A nanobody against bacterial ribosomal protein uL24

One lysine stands out at this site on uL24, a protein of the bacterial large ribosomal subunit. Its long side chain offers both a carbon stem to lean on and a positive tip to pair with. The structures and outcomes described here are computed, so every statement about binding is a prediction and not a measurement.

Target sequence: MSIENSFKTRLRKGDEVIVLTGKNKGTTGKIEKIHTKTHKVTVNGVNLVKKHQKPNVAHPDGGIIDMPMPLHISNVAYLDPKSKKQSKIAYKISENGKDRIAKKSGERIGDN

Starting nanobody: QVQLQESGGGLVQAGGSLRLSCAASGTFFRLIIMGWYRQAPGKEREFVATITNGGNTYYADSVKGRFTISRDNAKNTVYLQMNSLKPEDTAVYYCAVGVLLPYDPGRLTEYWGQGTQVTVSS

Here is the predicted structure of the unmutated complex.
Amino acid sequence: MSIENSFKTRLRKGDEVIVLTGKNKGTTGKIEKIHTKTHKVTVNGVNLVKKHQKPNVAHPDGGIIDMPMPLHISNVAYLDPKSKKQSKIAYKISENGKDRIAKKSGERIGDN
Amino acid sequence: QVQLQESGGGLVQAGGSLRLSCAASGTFFRLIIMGWYRQAPGKEREFVATITNGGNTYYADSVKGRFTISRDNAKNTVYLQMNSLKPEDTAVYYCAVGVLLPYDPGRLTEYWGQGTQVTVSS
């Protein structure tokens, strides 16, 4: 990814998020992957669509599976599990380095 | 518009177990996150555990490995299984939820239960 195409977000893989808009509004899950090129995230258990899977070695009979489809990152927010609030993320400099903080609660967000 | 009914508190000897329950009722679009908090005499209320509607769980360090949170979405009920109880677990335990309401579904609204006493004797 080139600098002129860089996408920046304070969200990380493993963060709990809540979906803010659309048909998945109000569902939660952990970020499985951040797609920096498309500005999207895949959230575990969220935005599932049915896909017909052709037979292959792992699934010789094929079938219909649930596949999580990416969501635009502007449609999700960090969900602070301690305070039960959606929140923006801030950085706080401490004696041990730079920590991510849930802005509404002041709670440290663990790295994953 | 949301009521929380806690149950399962009581007196137990150190090393024992209790299971707390909290049923949510009333009008809401979606229960996003449910959890437990506790307040010992003379101390501030502290976080114990939460569980999201996606099933992910979070625990205070002081209870990890001893307490297990779970929820039954069909019953709108959250549970706290408390094992290996210690006298320092003595507190009023409060159920709390973050919900989306039908009238303002873009914002989480917080509701609290009345609390249930847990007393752990040595």

Numbering runs sequentially along each chain, without an antibody scheme. Target residues are always marked as such, and all others belong to the nanobody.

The lysine is target K84, initially met by I33 of CDR1, framework Y37, and A96 and E110 of CDR3. Nearby, CDR2 hydrogen-bonds to target E16 and T28. Each mutant is built on, and compared with, the incumbent, meaning the best design so far.

1. What happens with V97W and G98D in CDR3? Prediction: The mutant scores far below the incumbent. V97 and G98 only graze target K84, and after the edits the nanobody cannot be placed reliably. An aspartate near a lysine sounds attractive, but both edits add bulk, and replacing glycine restricts the backbone. Either could disturb the base of the loop.

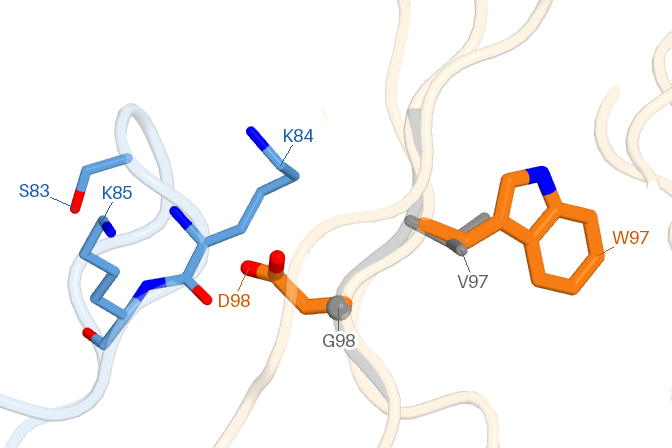
G98D and V97W overlaid on the earlier pose near target S83, K84 and K85, with old side chains gray, new ones orange and target residues blue. Only one of the repeated predictions is pictured each time, with dashes for its possible hydrogen bonds; the text goes by what most predictions agree on, which may be fewer bonds.

2. How do N53H and Y58L fare in CDR2? Prediction: They score far below the incumbent. N53 hydrogen-bonds to target T28 and the backbone of target G26, while Y58 bonds to target E16 and lies against target P81. The mutant has no dependable pose. Leucine lacks tyrosine's hydroxyl, and histidine may not reproduce the geometry of asparagine's amide.

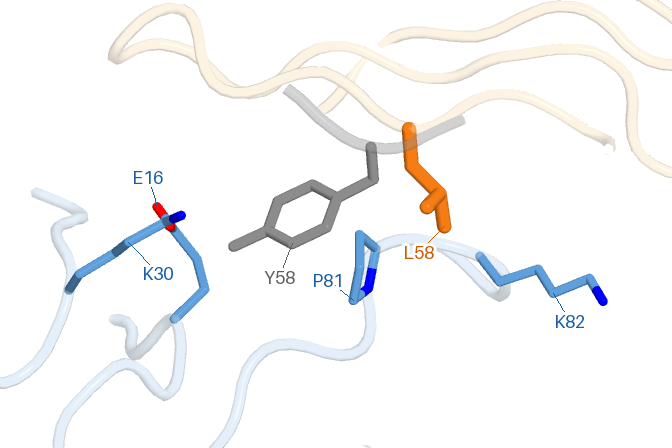
Y58L with target E16, K30, P81 and K82.

3. What follows from P105R and E110D in CDR3? Prediction: This mutant scores above the incumbent and replaces it. E110 forms a salt bridge with target K84, whereas the shorter D110 pairs with both target K84 and K85. R105 gives up proline's contact with target K25 and finds no lasting partner. Elsewhere, Y58 reaches target K30 and Y37 loses its bond to target K84. Sharing an acid between the lysines plausibly helps, though the edits are not separated.

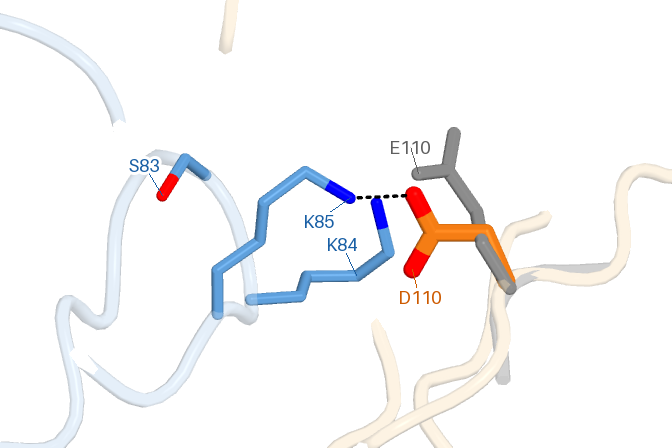
E110D beside target S83, K84 and K85.

4. What do I33N in CDR1 and L108Y in CDR3 do? Prediction: The pair scores far below the incumbent. I33 rests against target P81 and K84, and L108 against target K85, but no trustworthy arrangement emerges for the mutant. Polar asparagine may be a poor partner for a proline ring and a lysine stem, and tyrosine's bulk may also contribute.

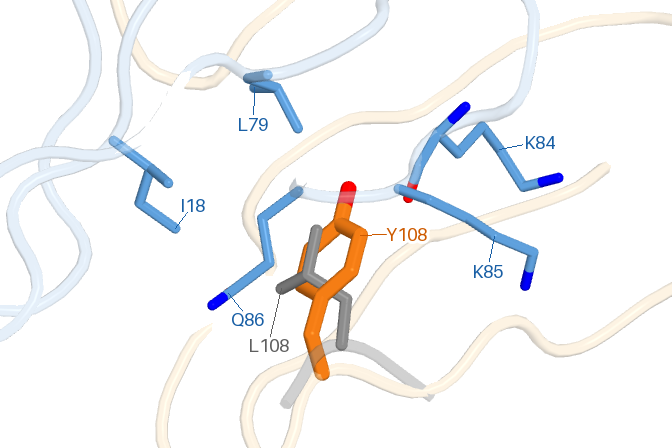
L108Y overlaid on the earlier pose, with target I18, L79, K84, K85 and Q86.

5. Where do T50A in CDR2 and D110E in CDR3 leave the design? Prediction: It scores below the incumbent. Alanine has no hydroxyl to keep T50's hydrogen bond to the backbone of target P81. The restored glutamate bridges to target K84 but not K85. Y37 regains its bond to target K84, while R30 loses one to the backbone of target K25. The result fits a preference for aspartate at 110, although T50A could also explain it.

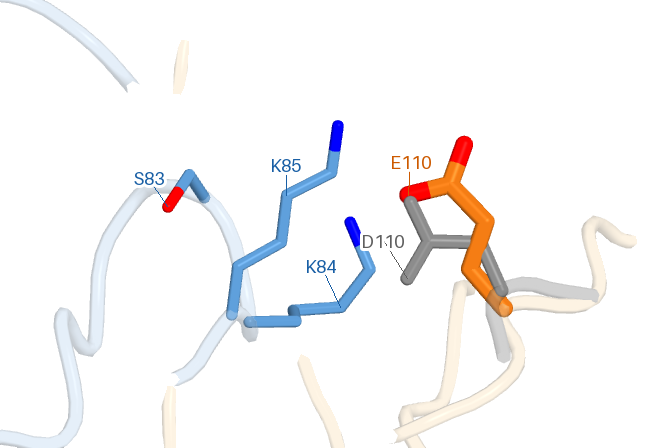
D110E beside target S83, K84 and K85.

6. What comes of G106A and L108M in CDR3? Prediction: The mutant scores far below the incumbent. The backbone of G106 hydrogen-bonds to target Q86, and L108 touches target K85. With the edits, the model settles on no convincing pose. Both changes are chemically modest, and the old contacts do not explain so large a drop.

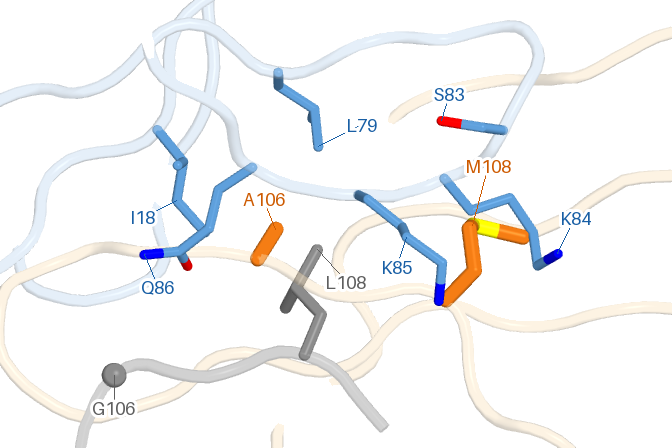
L108M and G106A overlaid on the earlier pose, with target I18, L79 and S83 through Q86.

7. How does the design respond to R30K in CDR1 and R107E in CDR3? Prediction: It scores above the incumbent, and both edits carry forward. The nanobody's K30 does what arginine did, bonding to the backbone of target K25 and touching target G26. E107 brushes target Q86, as before, and now target K104 too. F29 gains contact with target K25, while T52 and N53 each lose a hydrogen bond. Trading a positive charge for a negative one may suit this lysine-rich surface, but the contacts alone show no clear cause.

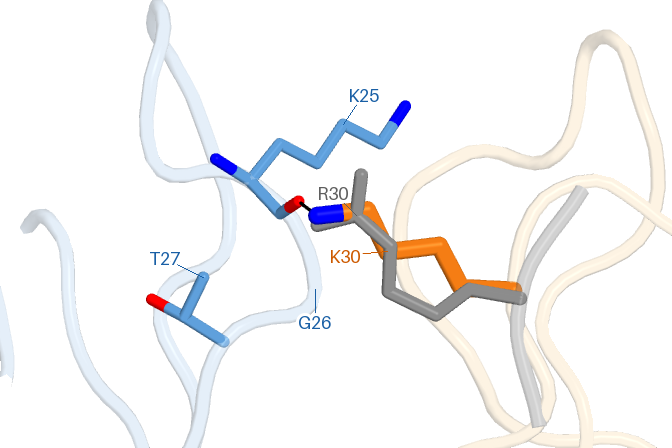
R30K next to target K25, G26 and T27.

8. What is the effect of N56Y in CDR2 and A96Q in CDR3? Prediction: Together they score far below the incumbent. N56 hydrogen-bonds to target E16 and touches target K30, and A96 sits against target K84. The mutant's placement is uncertain. Both replacements can make hydrogen bonds, but they may be too large for the spaces they inherit.

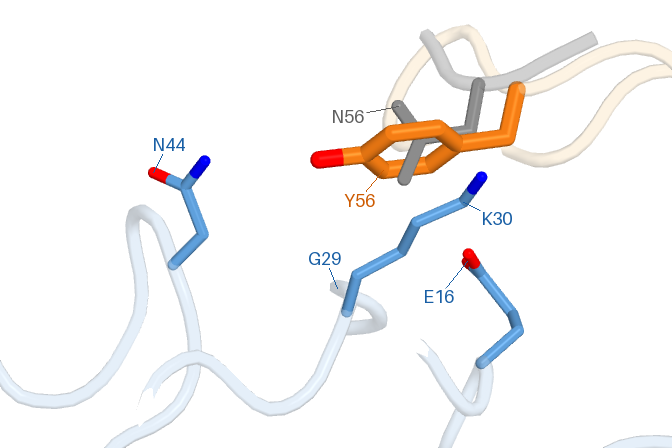
N56Y with target E16, G29, K30 and N44.

9. What about I33T in CDR1 with D110Y in CDR3? Prediction: This combination scores far below the incumbent. T33 touches target L79 in place of target P81 and K84. Y110 lies along target K84 and K85 and bonds to the backbone of the former, but cannot keep aspartate's salt bridges. W112 takes up contact with target K84 as A96 loses it. The new contacts apparently do not make up for the lost charge pairing, the lost isoleucine, or both.

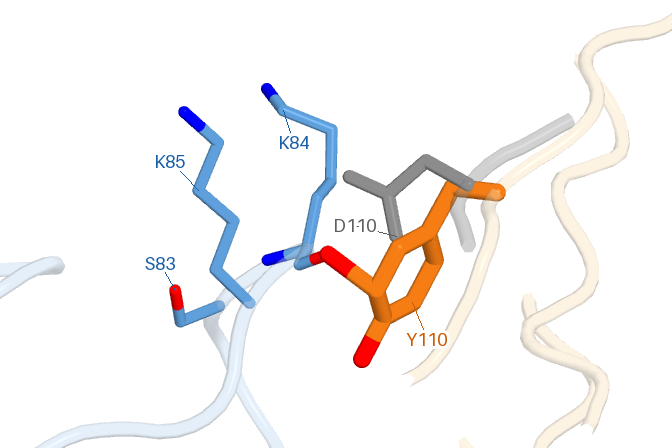
D110Y beside target S83, K84 and K85.

10. How do G106N and L108P play out in CDR3? Prediction: The mutant scores above the incumbent and takes its place. N106 loses glycine's backbone bond to target Q86, but P108 settles against that residue, where leucine by now makes only glancing contact. I32 reaches target L79, and Y37 and N53 recover hydrogen bonds to target K84 and the target T28 backbone. Proline may steady the loop and help the rest of the interface seat, though N106 could share the credit.

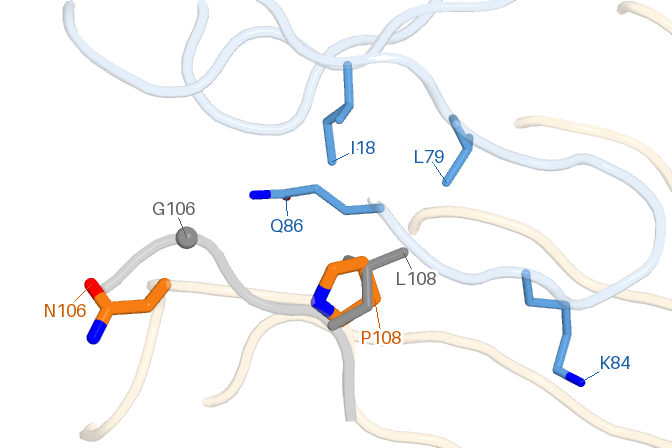
L108P and G106N with target I18, L79, K84 and Q86.

11. What results from F29Y in CDR1 and P108W in CDR3? Prediction: The design scores below the incumbent. Position 29 only skims target K25 with either ring. Where proline touches target Q86, tryptophan also spreads over target I18, L79, K84 and K85 and bonds to the target K84 backbone. However, I32 loses target L79, Y37 its bond to target K84, and Y58 its contact with target K30. The large ring may win its contacts at the expense of others.

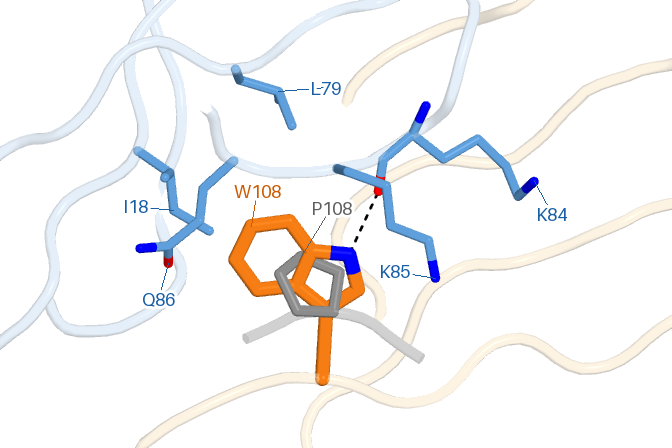
P108W with target I18, L79, K84, K85 and Q86.

12. How does G54L in CDR2 do alongside V97W in CDR3? Prediction: The pair scores far below the incumbent. The backbone of G54 hydrogen-bonds to target T28, V97 lies at the fringe of target K84, and the mutant yields no credible pose. A side chain at 54 may strain the CDR2 turn. V97W also appears in mutant 1, so it is equally suspect.

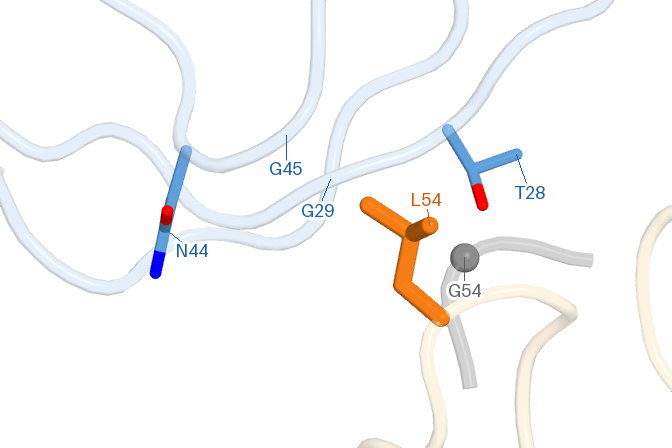
G54L near target T28, G29, N44 and G45.

13. What happens with I32L in CDR1 and Y58M in CDR2? Prediction: They score far below the incumbent. I32 covers target I18, G26 and L79, while Y58 bonds to target E16 and touches target K30 and P81. The edited nanobody finds no reliable position. Like leucine earlier, methionine at 58 lacks the ring and hydroxyl, suggesting that hydrophobicity alone is insufficient there. The altered branching at 32 may matter too.

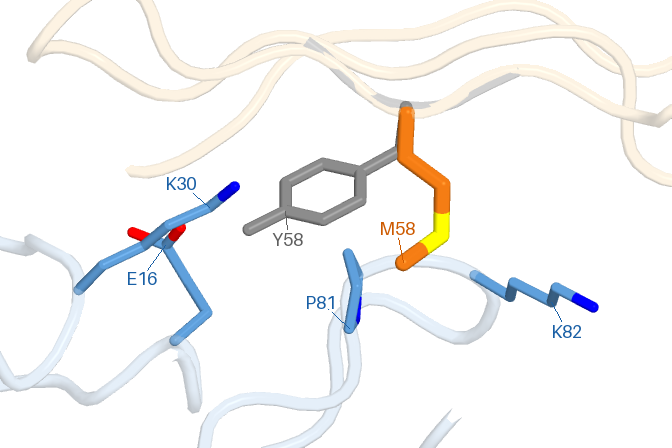
Y58M overlaid on the earlier pose, with target E16, K30, P81 and K82.

14. Where do G54R in CDR2 and P108Y in CDR3 lead? Prediction: The mutant scores far below the incumbent. R54 trades glycine's bond to target T28 for one to the backbone of target N44, and touches target T27, T28 and G45. Y108 extends beyond target Q86 to target I18 and K85 and bonds to the target K84 backbone. Meanwhile Y37 loses its bond to target K84, and Y58 no longer nestles against target E16 and K30. Added bulk again seems to displace established contacts.

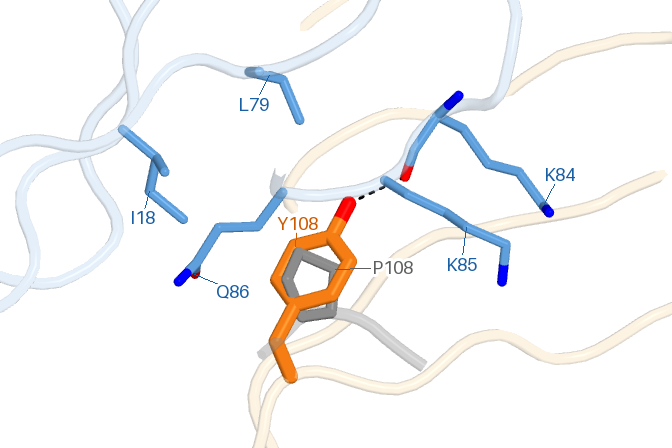
P108Y with target I18, L79, K84, K85 and Q86.

15. What do L100W and P108M bring to CDR3? Prediction: The result scores below the incumbent. L100 hardly reaches target K25 and G26, whereas W100 covers them along with target I18 and L20, and bonds to target Q86. M108 keeps proline's contact with target Q86. Yet the nanobody's K30 and Y37 lose hydrogen bonds, I32 leaves target L79, and R105 comes near the similarly positive target K25. Either tryptophan's size or the loss of proline's rigidity could shift the fit.

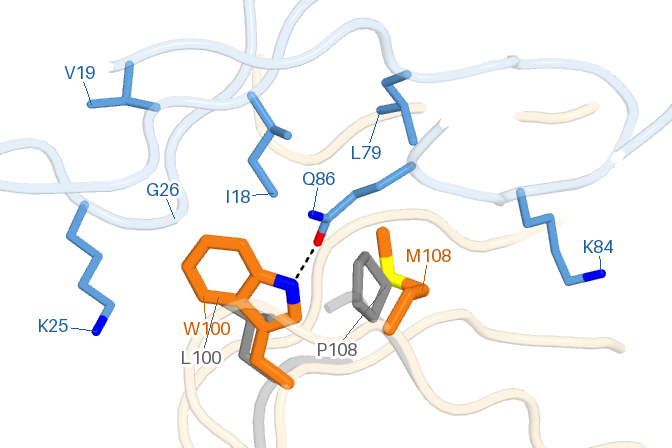
L100W and P108M with target I18, K25, G26, L79, K84 and Q86.

16. How do T50Y in CDR2 and G98L in CDR3 compare? Prediction: They score far below the incumbent. T50 bonds to the backbone of target P81, G98 just reaches target K84, and no firm pose remains after the edits. Tyrosine keeps a hydroxyl but holds it much farther out than threonine does. Together with T50A, this suggests that 50 suits a short hydrogen-bonding side chain, though G98L may itself distort CDR3.

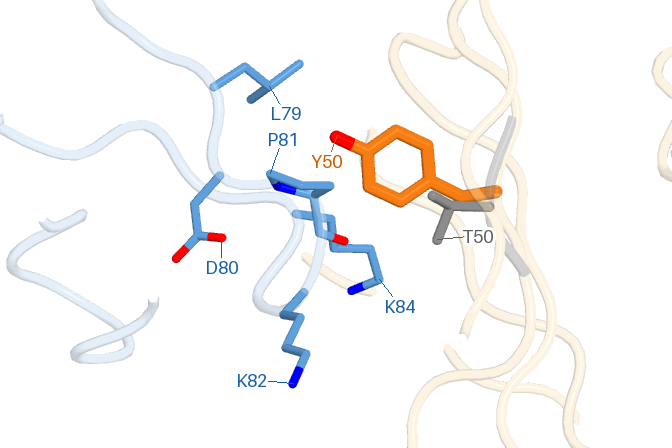
T50Y beside target L79, D80, P81, K82 and K84.

17. What follows from N56W in CDR2 and A96E in CDR3? Prediction: This mutant scores far below the incumbent. N56 sits between target E16 and K30, and A96 against target K84, but the mutant cannot be positioned with confidence. Glutamate could in principle pair with the lysine. As in mutant 8, though, both positions grow at once, so crowding at either is a plausible cause.

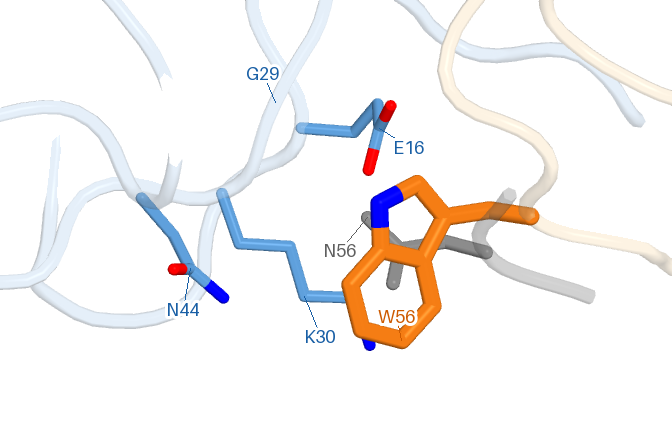
N56W with target E16, G29, K30 and N44.

18. What is the effect of K30H in CDR1 and N56E in CDR2? Prediction: The pair scores far below the incumbent. H30 preserves the contacts with target K25 and G26. E56 gains a salt bridge to target K30, but replaces asparagine's hydrogen bond to target E16 with a negative charge beside that acid. I32 also loses target L79. Repulsion is a likely contributor, since an acid here faces both of the target's charges.

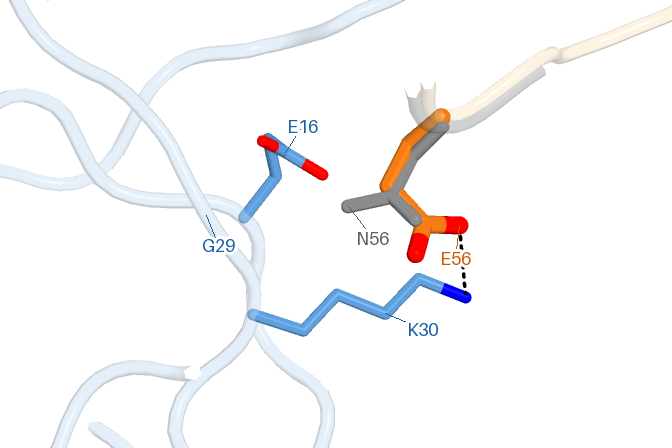
N56E with target E16, G29 and K30.

The best design overall is mutant 10, which carries R30K, P105R, G106N, R107E, L108P and E110D. It scores far above the starting nanobody, and its predicted interface is confident. In its final model, E107 forms a salt bridge with target K104, and the backbone of R105 bonds to target K25.

Final nanobody: QVQLQESGGGLVQAGGSLRLSCAASGTFFKLIIMGWYRQAPGKEREFVATITNGGNTYYADSVKGRFTISRDNAKNTVYLQMNSLKPEDTAVYYCAVGVLLPYDRNEPTDYWGQGTQVTVSS

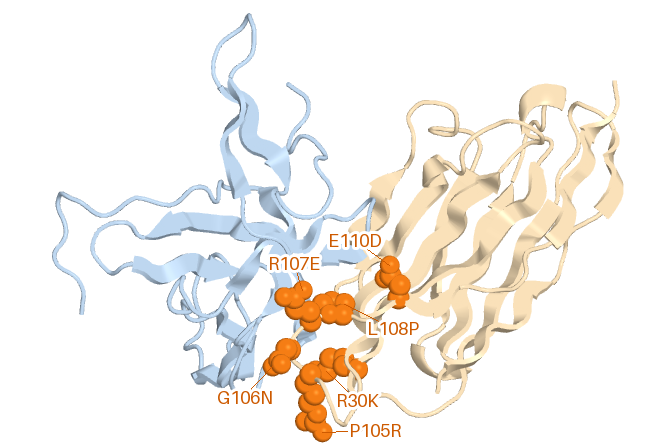
The whole final complex, with the target pale blue, the nanobody pale orange and side chains that differ from the start as orange spheres.

What does this target want from a binder? Because the edits come in pairs, preferences at single positions remain inferences. Around target K84, the predictions favor hydrophobic I33, small A96, the hydroxyl of Y37 and a short acid at 110 that also reaches target K85. They favor an acid at 107 near target K104, compact proline at 108 against target Q86, and I32 over target I18 and L79.

In CDR2, they favor keeping the hydrogen-bonding set: T50 for the target P81 backbone, N53 and G54 for target T28, and neutral N56 and aromatic Y58 for target E16. They disfavor an acid next to target E16, polar replacements at 33, and added bulk at 54, 56, 96 to 98 or 108. Here, a larger side chain that touches more of the target tends to come with lost contacts elsewhere and a poorer predicted fit.